Designing a minibinder against an acetyl/propionyl-CoA carboxylase alpha subunit

A lysine flanked by methionines, the classic motif for biotin attachment, marks the binding site on this target, the alpha subunit of acetyl/propionyl-CoA carboxylase from Eubacteriales. No binder here has been made or tested, and all structures and binding effects are predictions.

Target sequence: MKRYNITVNGTAYDVTVEETDGSAAPVAAPAAAPAPKKAAAPAAPAGTQGGVKINAPMPGTIVDVKLAVGAKVTNGTVIAVLEAMKMENDVVASCDGTIASINVTKGQSVETGTLIATINA

Starting binder: GKGKISESELRKIVRKAIKTDSDDDYNAAAKGMTLFFEGDDLSAEEYRRKLDVLDELIDEAEKNMGKSENANYLYYTLKMWRKMVERMLEEAEQ

Here is the predicted structure of the unmutated complex.
Amino acid sequence: MKRYNITVNGTAYDVTVEETDGSAAPVAAPAAAPAPKKAAAPAAPAGTQGGVKINAPMPGTIVDVKLAVGAKVTNGTVIAVLEAMKMENDVVASCDGTIASINVTKGQSVETGTLIATINA
Amino acid sequence: GKGKISESELRKIVRKAIKTDSDDDYNAAAKGMTLFFEGDDLSAEEYRRKLDVLDELIDEAEKNMGKSENANYLYYTLKMWRKMVERMLEEAEQ
């Protein structure tokens, strides 16, 4: 019996494989095979979306999320750090208000226009 | 359309976006900035020209801060690009 970590349709599984001669049908296919951990659903917004959107200004990778829902911000307050062109760039609030939702997670790849956060002004 | 954007087209798109609250206008300006300012292996002179464009647009965004949501957002986006282009210039001069 061997253990493998395999990826199926972008979902990783830690599986134990019993070797057969390759002609055996899948045998104990319980219809109740546990669903993989809920496939990475798009990150649901944490909180309720506000009226002011903070979008990614360029493609890159989120390397840190510095604030959470409920945090007070002012014009220029850093919300997250985006790595683009091998540099870390601060993504900041464009207005005063309160963070209503955070729509990205650390390590997430984004494109120009990807929603990062919303603010209730 | 994956072409480059001209300096005059970039200025037009950014100036329009500065005066609005439209997400579409902001995103168009942000994409235009990427097309215009993204680059590697450029000459120091080209990076200096790009910094001149950035300084002009930053000043325009700053003058409109508080008048539209996009003006504030573009101000910070332009400053972000200025930092990156300035770093690229420093590397090109070494």

The 94-residue binder faces the target with helix 2 (including positions 23 to 38) and helix 4 (including positions 69 to 90). Throughout, position numbers refer to the binder, while names such as K53 refer to the target. Each candidate is built on, and compared with, the best design so far.

1. The first candidate changes E to S at position 38 and N to Y at position 72. The glutamate grazes M85, and the asparagine rests on S94, hydrogen bonding to its backbone. The pair ranks lower and is dropped. No reliable pose emerges, so a poor fit for the bulky tyrosine is only a guess.

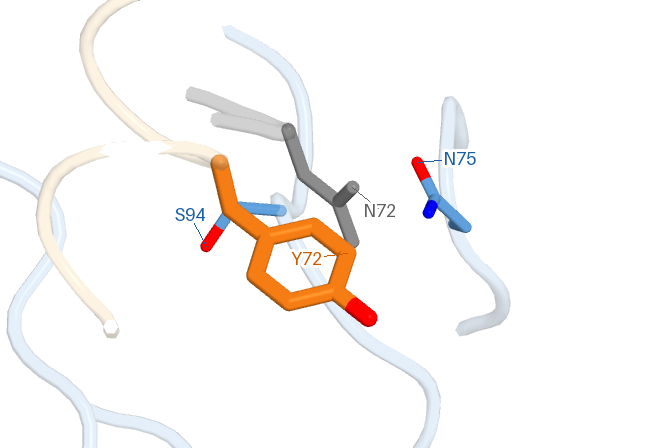
N to Y at position 72 near N75 and S94, with the old side chain gray, the new one orange and target residues blue. These views use one predicted model apiece and draw its polar contacts as dashes; the discussion ignores those that don't recur across predictions.

2. Next come D to S at position 23, Y to F at 73, Y to K at 76 and M to W at 84. The aspartate forms a salt bridge with K53. Tyrosine at 73 bonds to the N55 backbone, tyrosine at 76 bonds to N75 and covers G76 and V92, and the methionine nestles among M58, M85, M87 and N89. The calculation strongly disfavors this candidate. Its placement is uncertain, but removing several polar anchors together may be too costly.

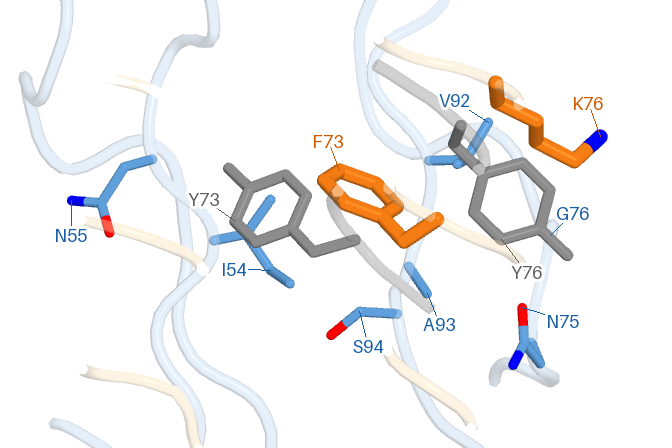
Y to F at position 73 and Y to K at 76, with N55, N75 and V92.

3. This candidate has Y to F at position 26, Y to I at 76 and M to I at 80. Position 26 only brushes N55 through P57, position 76 holds N75, and the methionine lies against P57, M58 and N89. These mutations are predicted to weaken binding. Phenylalanine reaches N55 and G113, and position 80 keeps its partners. Position 76 gives up N75 and G76, while position 73 loses its backbone bond, losses that may explain the decline.

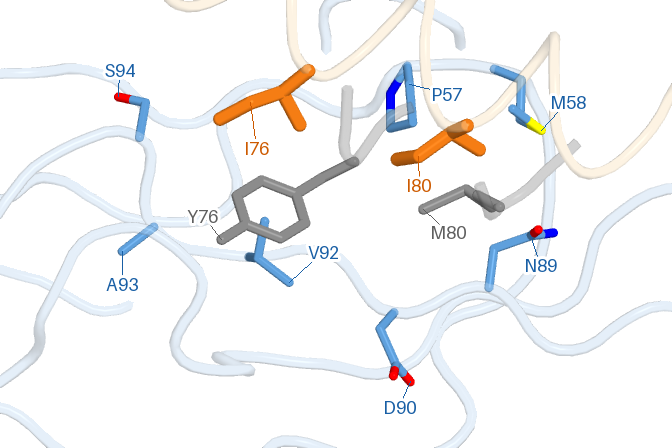
M to I at position 80 and Y to I at 76, with P57, M58 and V92.

4. Here the mutations are Y to Q at position 73 and Y to E at 76, replacing rings that cover I54, N55 and S94, and N75, G76 and V92, respectively. The ranking hardly moves, and the starting design stays. Glutamine makes only glancing contact, glutamate retains V92, and position 26 settles onto N55. The contacts do not explain why so much loss is tolerated.

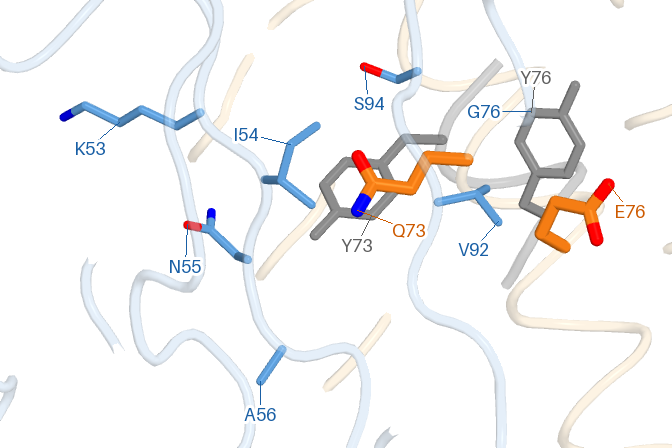
Y to Q at position 73 and Y to E at 76, with I54, N55 and V92.

5. Now the changes are T to W at position 34 and E to R at 69. The threonine barely reaches P57, M58, P59 and T112, and the glutamate skims V52 and S94. Binding is predicted to improve greatly, making this the best design so far. Tryptophan spreads over M58, P59 and M85, and arginine lies against V52 and C95. Both probably bury surface that the shorter side chains left open, though their contributions cannot be separated.

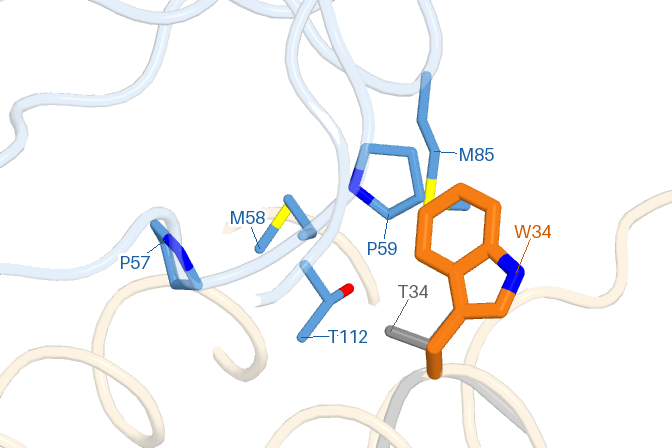
T to W at position 34, with M58, P59 and M85.

6. This set comprises D to Q at position 23, A to P at 44, R to S at 69 and T to D at 77. The aspartate leans on K53, the alanine has no lasting contact, the arginine covers V52 and C95, and the threonine grazes P57. It ranks far lower. Glutamine scarcely meets K53, serine leaves the target, and positions 27 and 73 lose their bonds to N55. The new aspartate sits against P57, where burying a charge could add to the cost.

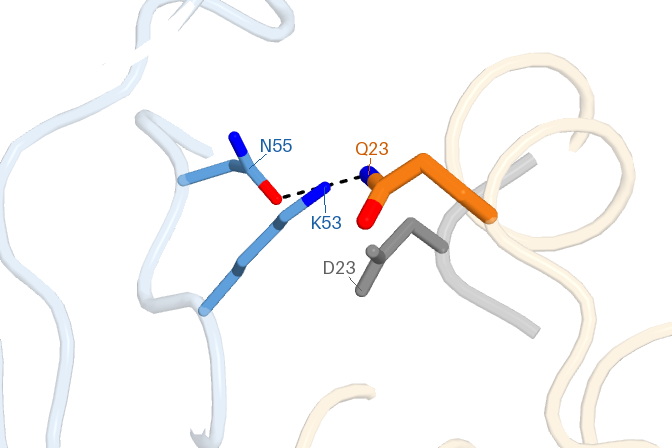
D to Q at position 23, with K53 and N55.

7. The next candidate carries Y to N at position 26, A to S at 30, Y to Q at 73 and Y to F at 76. Positions 26 and 30 rest on P57, position 73 packs against I54 and S94 and bonds to the N55 backbone, and position 76 covers N75, G76 and V92. The calculation disfavors it. Serine and phenylalanine preserve their contacts, but asparagine loses P57 and glutamine keeps only S94. Thinner coverage of I54 through P57 is a plausible cause.

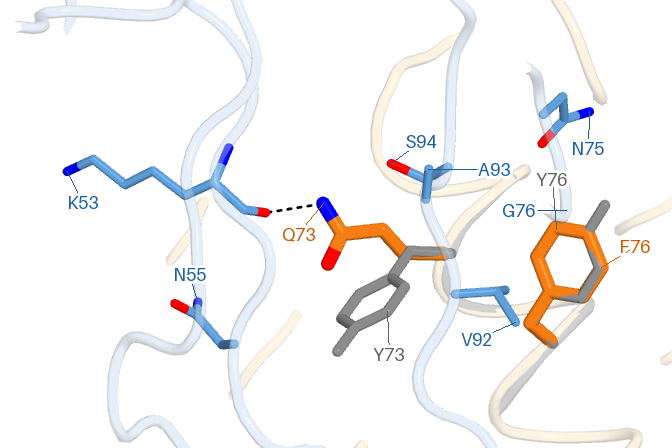
Y to Q at position 73 and Y to F at 76, with N55, N75 and V92, the old binder laid onto the new pose.

8. Helix 4 receives R to S at position 69, N to D at 72, Y to Q at 73 and Y to P at 76. The original residues together span V52, I54, N55, N75, G76, V92, S94 and C95. Predicted binding weakens sharply. Glutamine bonds to the backbone of K53 and N55, but serine disengages, aspartate barely meets S94 and proline keeps only V92. Proline may also distort the helix, and helix 2 loses contacts too.

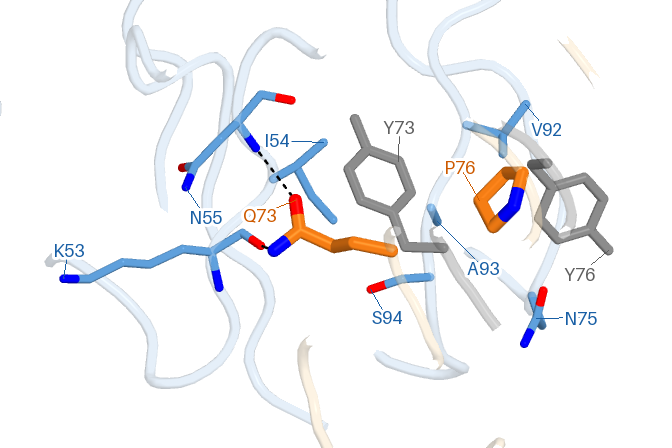
Y to Q at position 73 and Y to P at 76, with K53, N55 and V92.

9. This candidate combines E to A at position 38, M to I at 80, W to Y at 81 and E to R at 90. Position 38 touches M85, the methionine meets P57, M58 and N89, the tryptophan covers M58 and M85, and position 90 has no steady partner. It ranks higher and becomes the best design so far. Tyrosine stays on M58 and adds a hydrogen bond to the P57 backbone, isoleucine holds M58 and N89, and alanine largely releases M85. The new bond may help, but the gain belongs to the whole set.

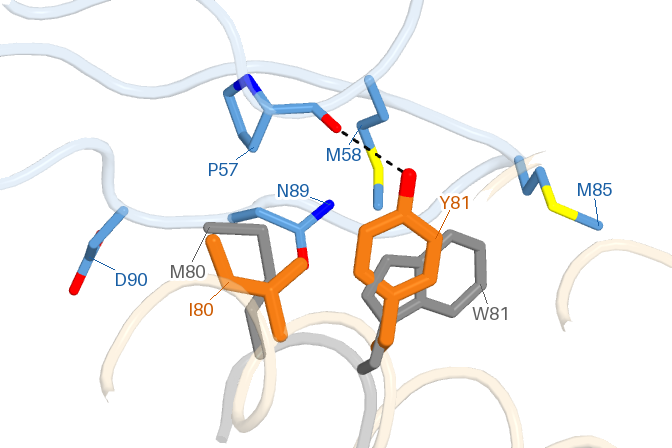
M to I at position 80 and W to Y at 81, with P57, M58 and N89.

10. The mutations now are R to S at position 69 and N to D at 72. Arginine lies on V52, while asparagine touches N75 and bonds to the S94 backbone. They are predicted to impair binding. Aspartate trades its bond to S94 for one to N75, and serine cannot reach V52. Every candidate with serine here has fallen, suggesting that the position benefits from a larger side chain.

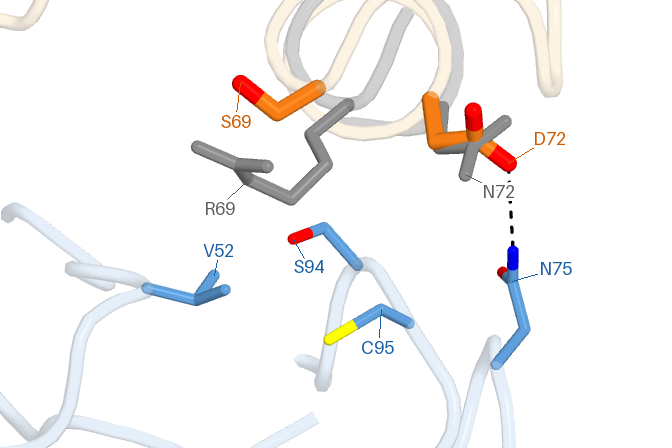
N to D at position 72 and R to S at 69, with V52, N75 and S94.

11. This pair is R to F at position 69 and R to A at 87. The first arginine contacts V52, and the second lies on M87 and bonds to the M85 backbone. Predicted binding is essentially unchanged, and neither is kept. Phenylalanine covers V52 and C95, while alanine retains M87 without the bond. Bulk may matter more than charge at position 69, although opposing effects could be cancelling.

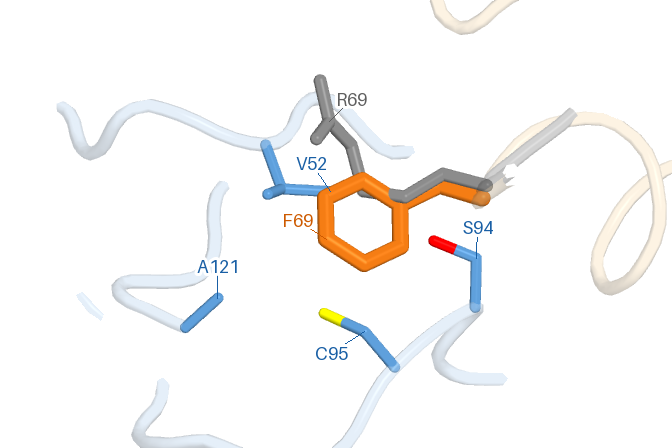
R to F at position 69, with V52 and C95.

12. Here D changes to H at position 23 and I to R at 80. The aspartate pairs with K53, and the isoleucine sits against M58 and N89. The result ranks far lower, with no trustworthy pose. Losing the salt bridge or forcing a charge against M58 could each be responsible.

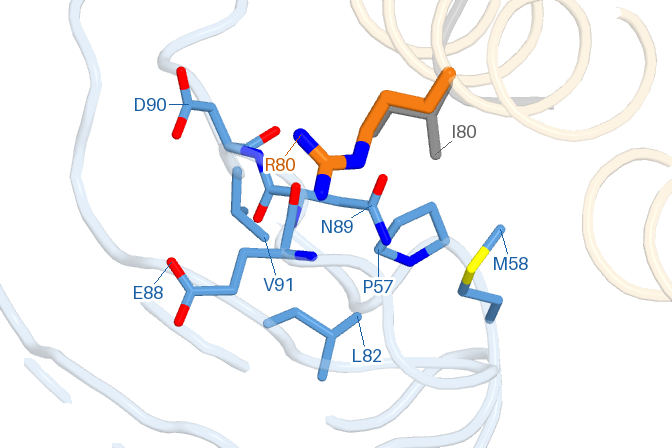
I to R at position 80, with M58 and N89, the variant laid onto the earlier design's pose.

13. The next mutations are D to E at position 23, N to D at 72 and Y to Q at 73. These residues respectively pair with K53, bond to the S94 backbone and bond to the N55 backbone. The calculation favors this candidate, which becomes the best design so far. The longer glutamate keeps the salt bridge and also bonds to N55. Aspartate bonds to N75, glutamine to the backbone of K53 and N55, and position 76 to the G76 backbone. Since the mutations at 72 and 73 also appear in poorer candidates, the benefit probably depends on this combined polar network.

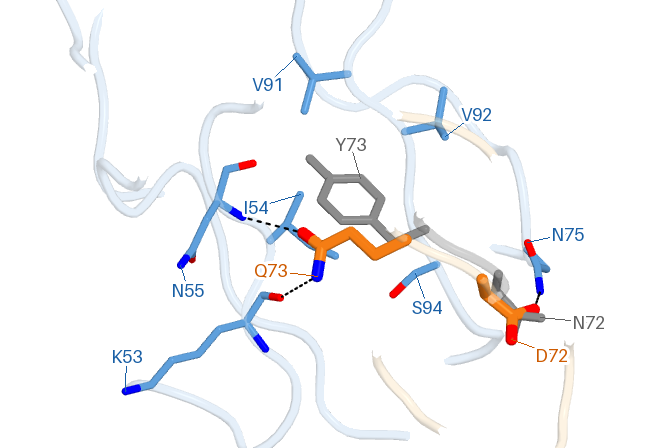
Y to Q at position 73 and N to D at 72, with K53, N55 and N75.

14. This candidate makes A to S at position 38, D to A at 72, Y to E at 76 and R to S at 87. Alanine grazes M85, aspartate and tyrosine bond to N75, and arginine bonds to the backbone of M85 and K86. Binding is predicted to weaken greatly. Position 38 changes little, but those hydrogen bonds vanish, as does the one from position 73 to N55. Glutamate at 76 was tolerated in candidate 4, so the cost probably reflects accumulated losses or the changed surroundings.

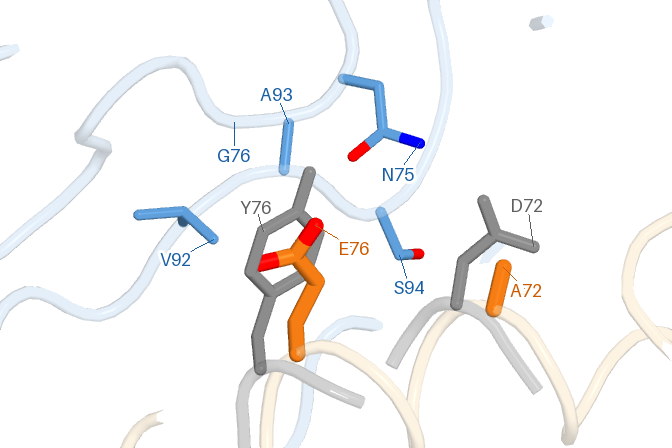
Y to E at position 76 and D to A at 72, with N75, G76 and S94.

15. Next are M to R at position 65, in a loop, R to H at 82 and K to N at 83. Methionine brushes N75, arginine has no steady contact, and lysine lies on M87 and bonds to the E88 backbone. The candidate ranks about level and is set aside. The new arginine bonds to N75, perhaps offsetting the bonds lost from position 83 to E88 and from 73 to N55.

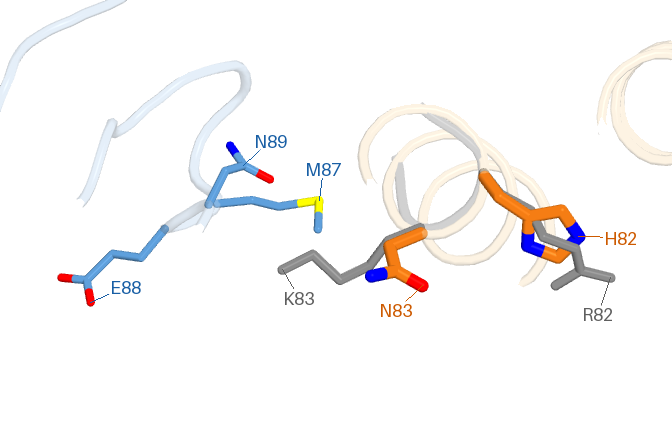
K to N at position 83 and R to H at 82, with M87 and E88.

16. This pair changes K to Q at position 31 and Y to N at 81. Lysine rests on T112, and tyrosine covers M58 and bonds to the P57 backbone. The calculation shows no clear preference, so the best design so far stands. Glutamine adds a hydrogen bond to T112, which may compensate for asparagine losing P57 and barely reaching M58.

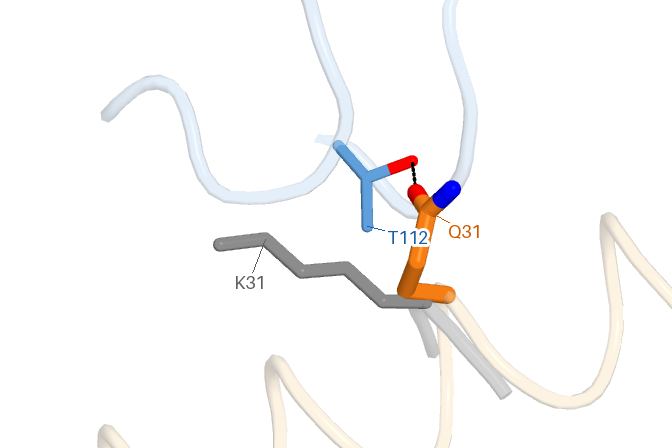
K to Q at position 31, with T112.

17. This candidate has E to Q at position 23, N to I at 27, L to M at 74 and Y to N at 76. Glutamate pairs with K53 and, like the asparagine, bonds to N55. Leucine has no regular partner, and tyrosine bonds to N75 and G76. It ranks much lower. Glutamine touches K53 without a salt bridge, isoleucine shifts to G113, and position 76 keeps only V92. Stripping polar contacts from both helices is the likely cause.

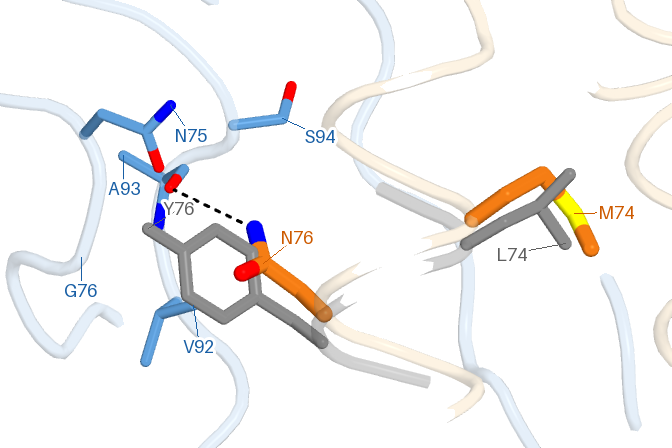
Y to N at position 76 and L to M at 74, with N75, G76 and V92.

The best design overall is candidate 13, which also carries the mutations of candidates 5 and 9. It ranks far higher than the start, and its interface is predicted with confidence.

Final binder: GKGKISESELRKIVRKAIKTDSEDDYNAAAKGMWLFFAGDDLSAEEYRRKLDVLDELIDEAEKNMGKSRNADQLYYTLKIYRKMVERMLREAEQ

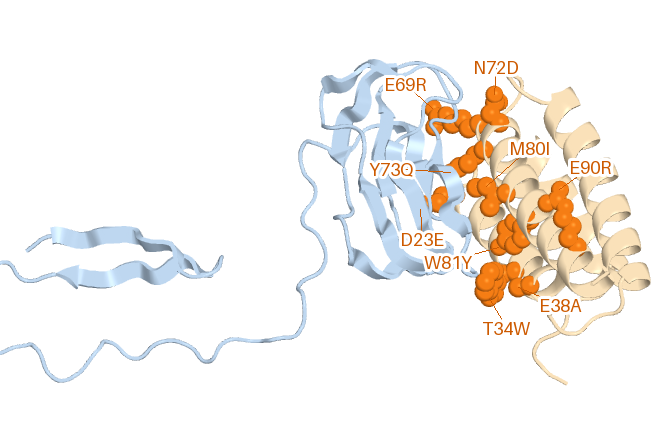
The final complex, with the target pale blue, the binder pale orange and side chains that differ from the start as orange spheres.

The predictions favor nonpolar cover for the target's proline and methionine surface: tryptophan at position 34 over M58, P59 and M85, isoleucine at 80 and tyrosine at 81 against M58, and methionine at 84 against M85 and M87. Around K53, N55 and N75 they favor polar partners: glutamate at 23, asparagine at 27, aspartate at 72 and glutamine at 73, with tyrosine at 76 supplying both hydrogen bonds and a ring over V92. A large side chain appears preferable at 69, although it makes no firm contact in the final model. Positions 31, 81, 83 and 87 accept substitutions in the combinations tried.

The calculations argue against removing the acid at 23, shrinking 69 to serine, placing proline at 76 or arginine at 80, and giving up several hydrogen bonds at once. Because the mutations come in groups, these preferences are inferences about combinations more than verdicts on single residues.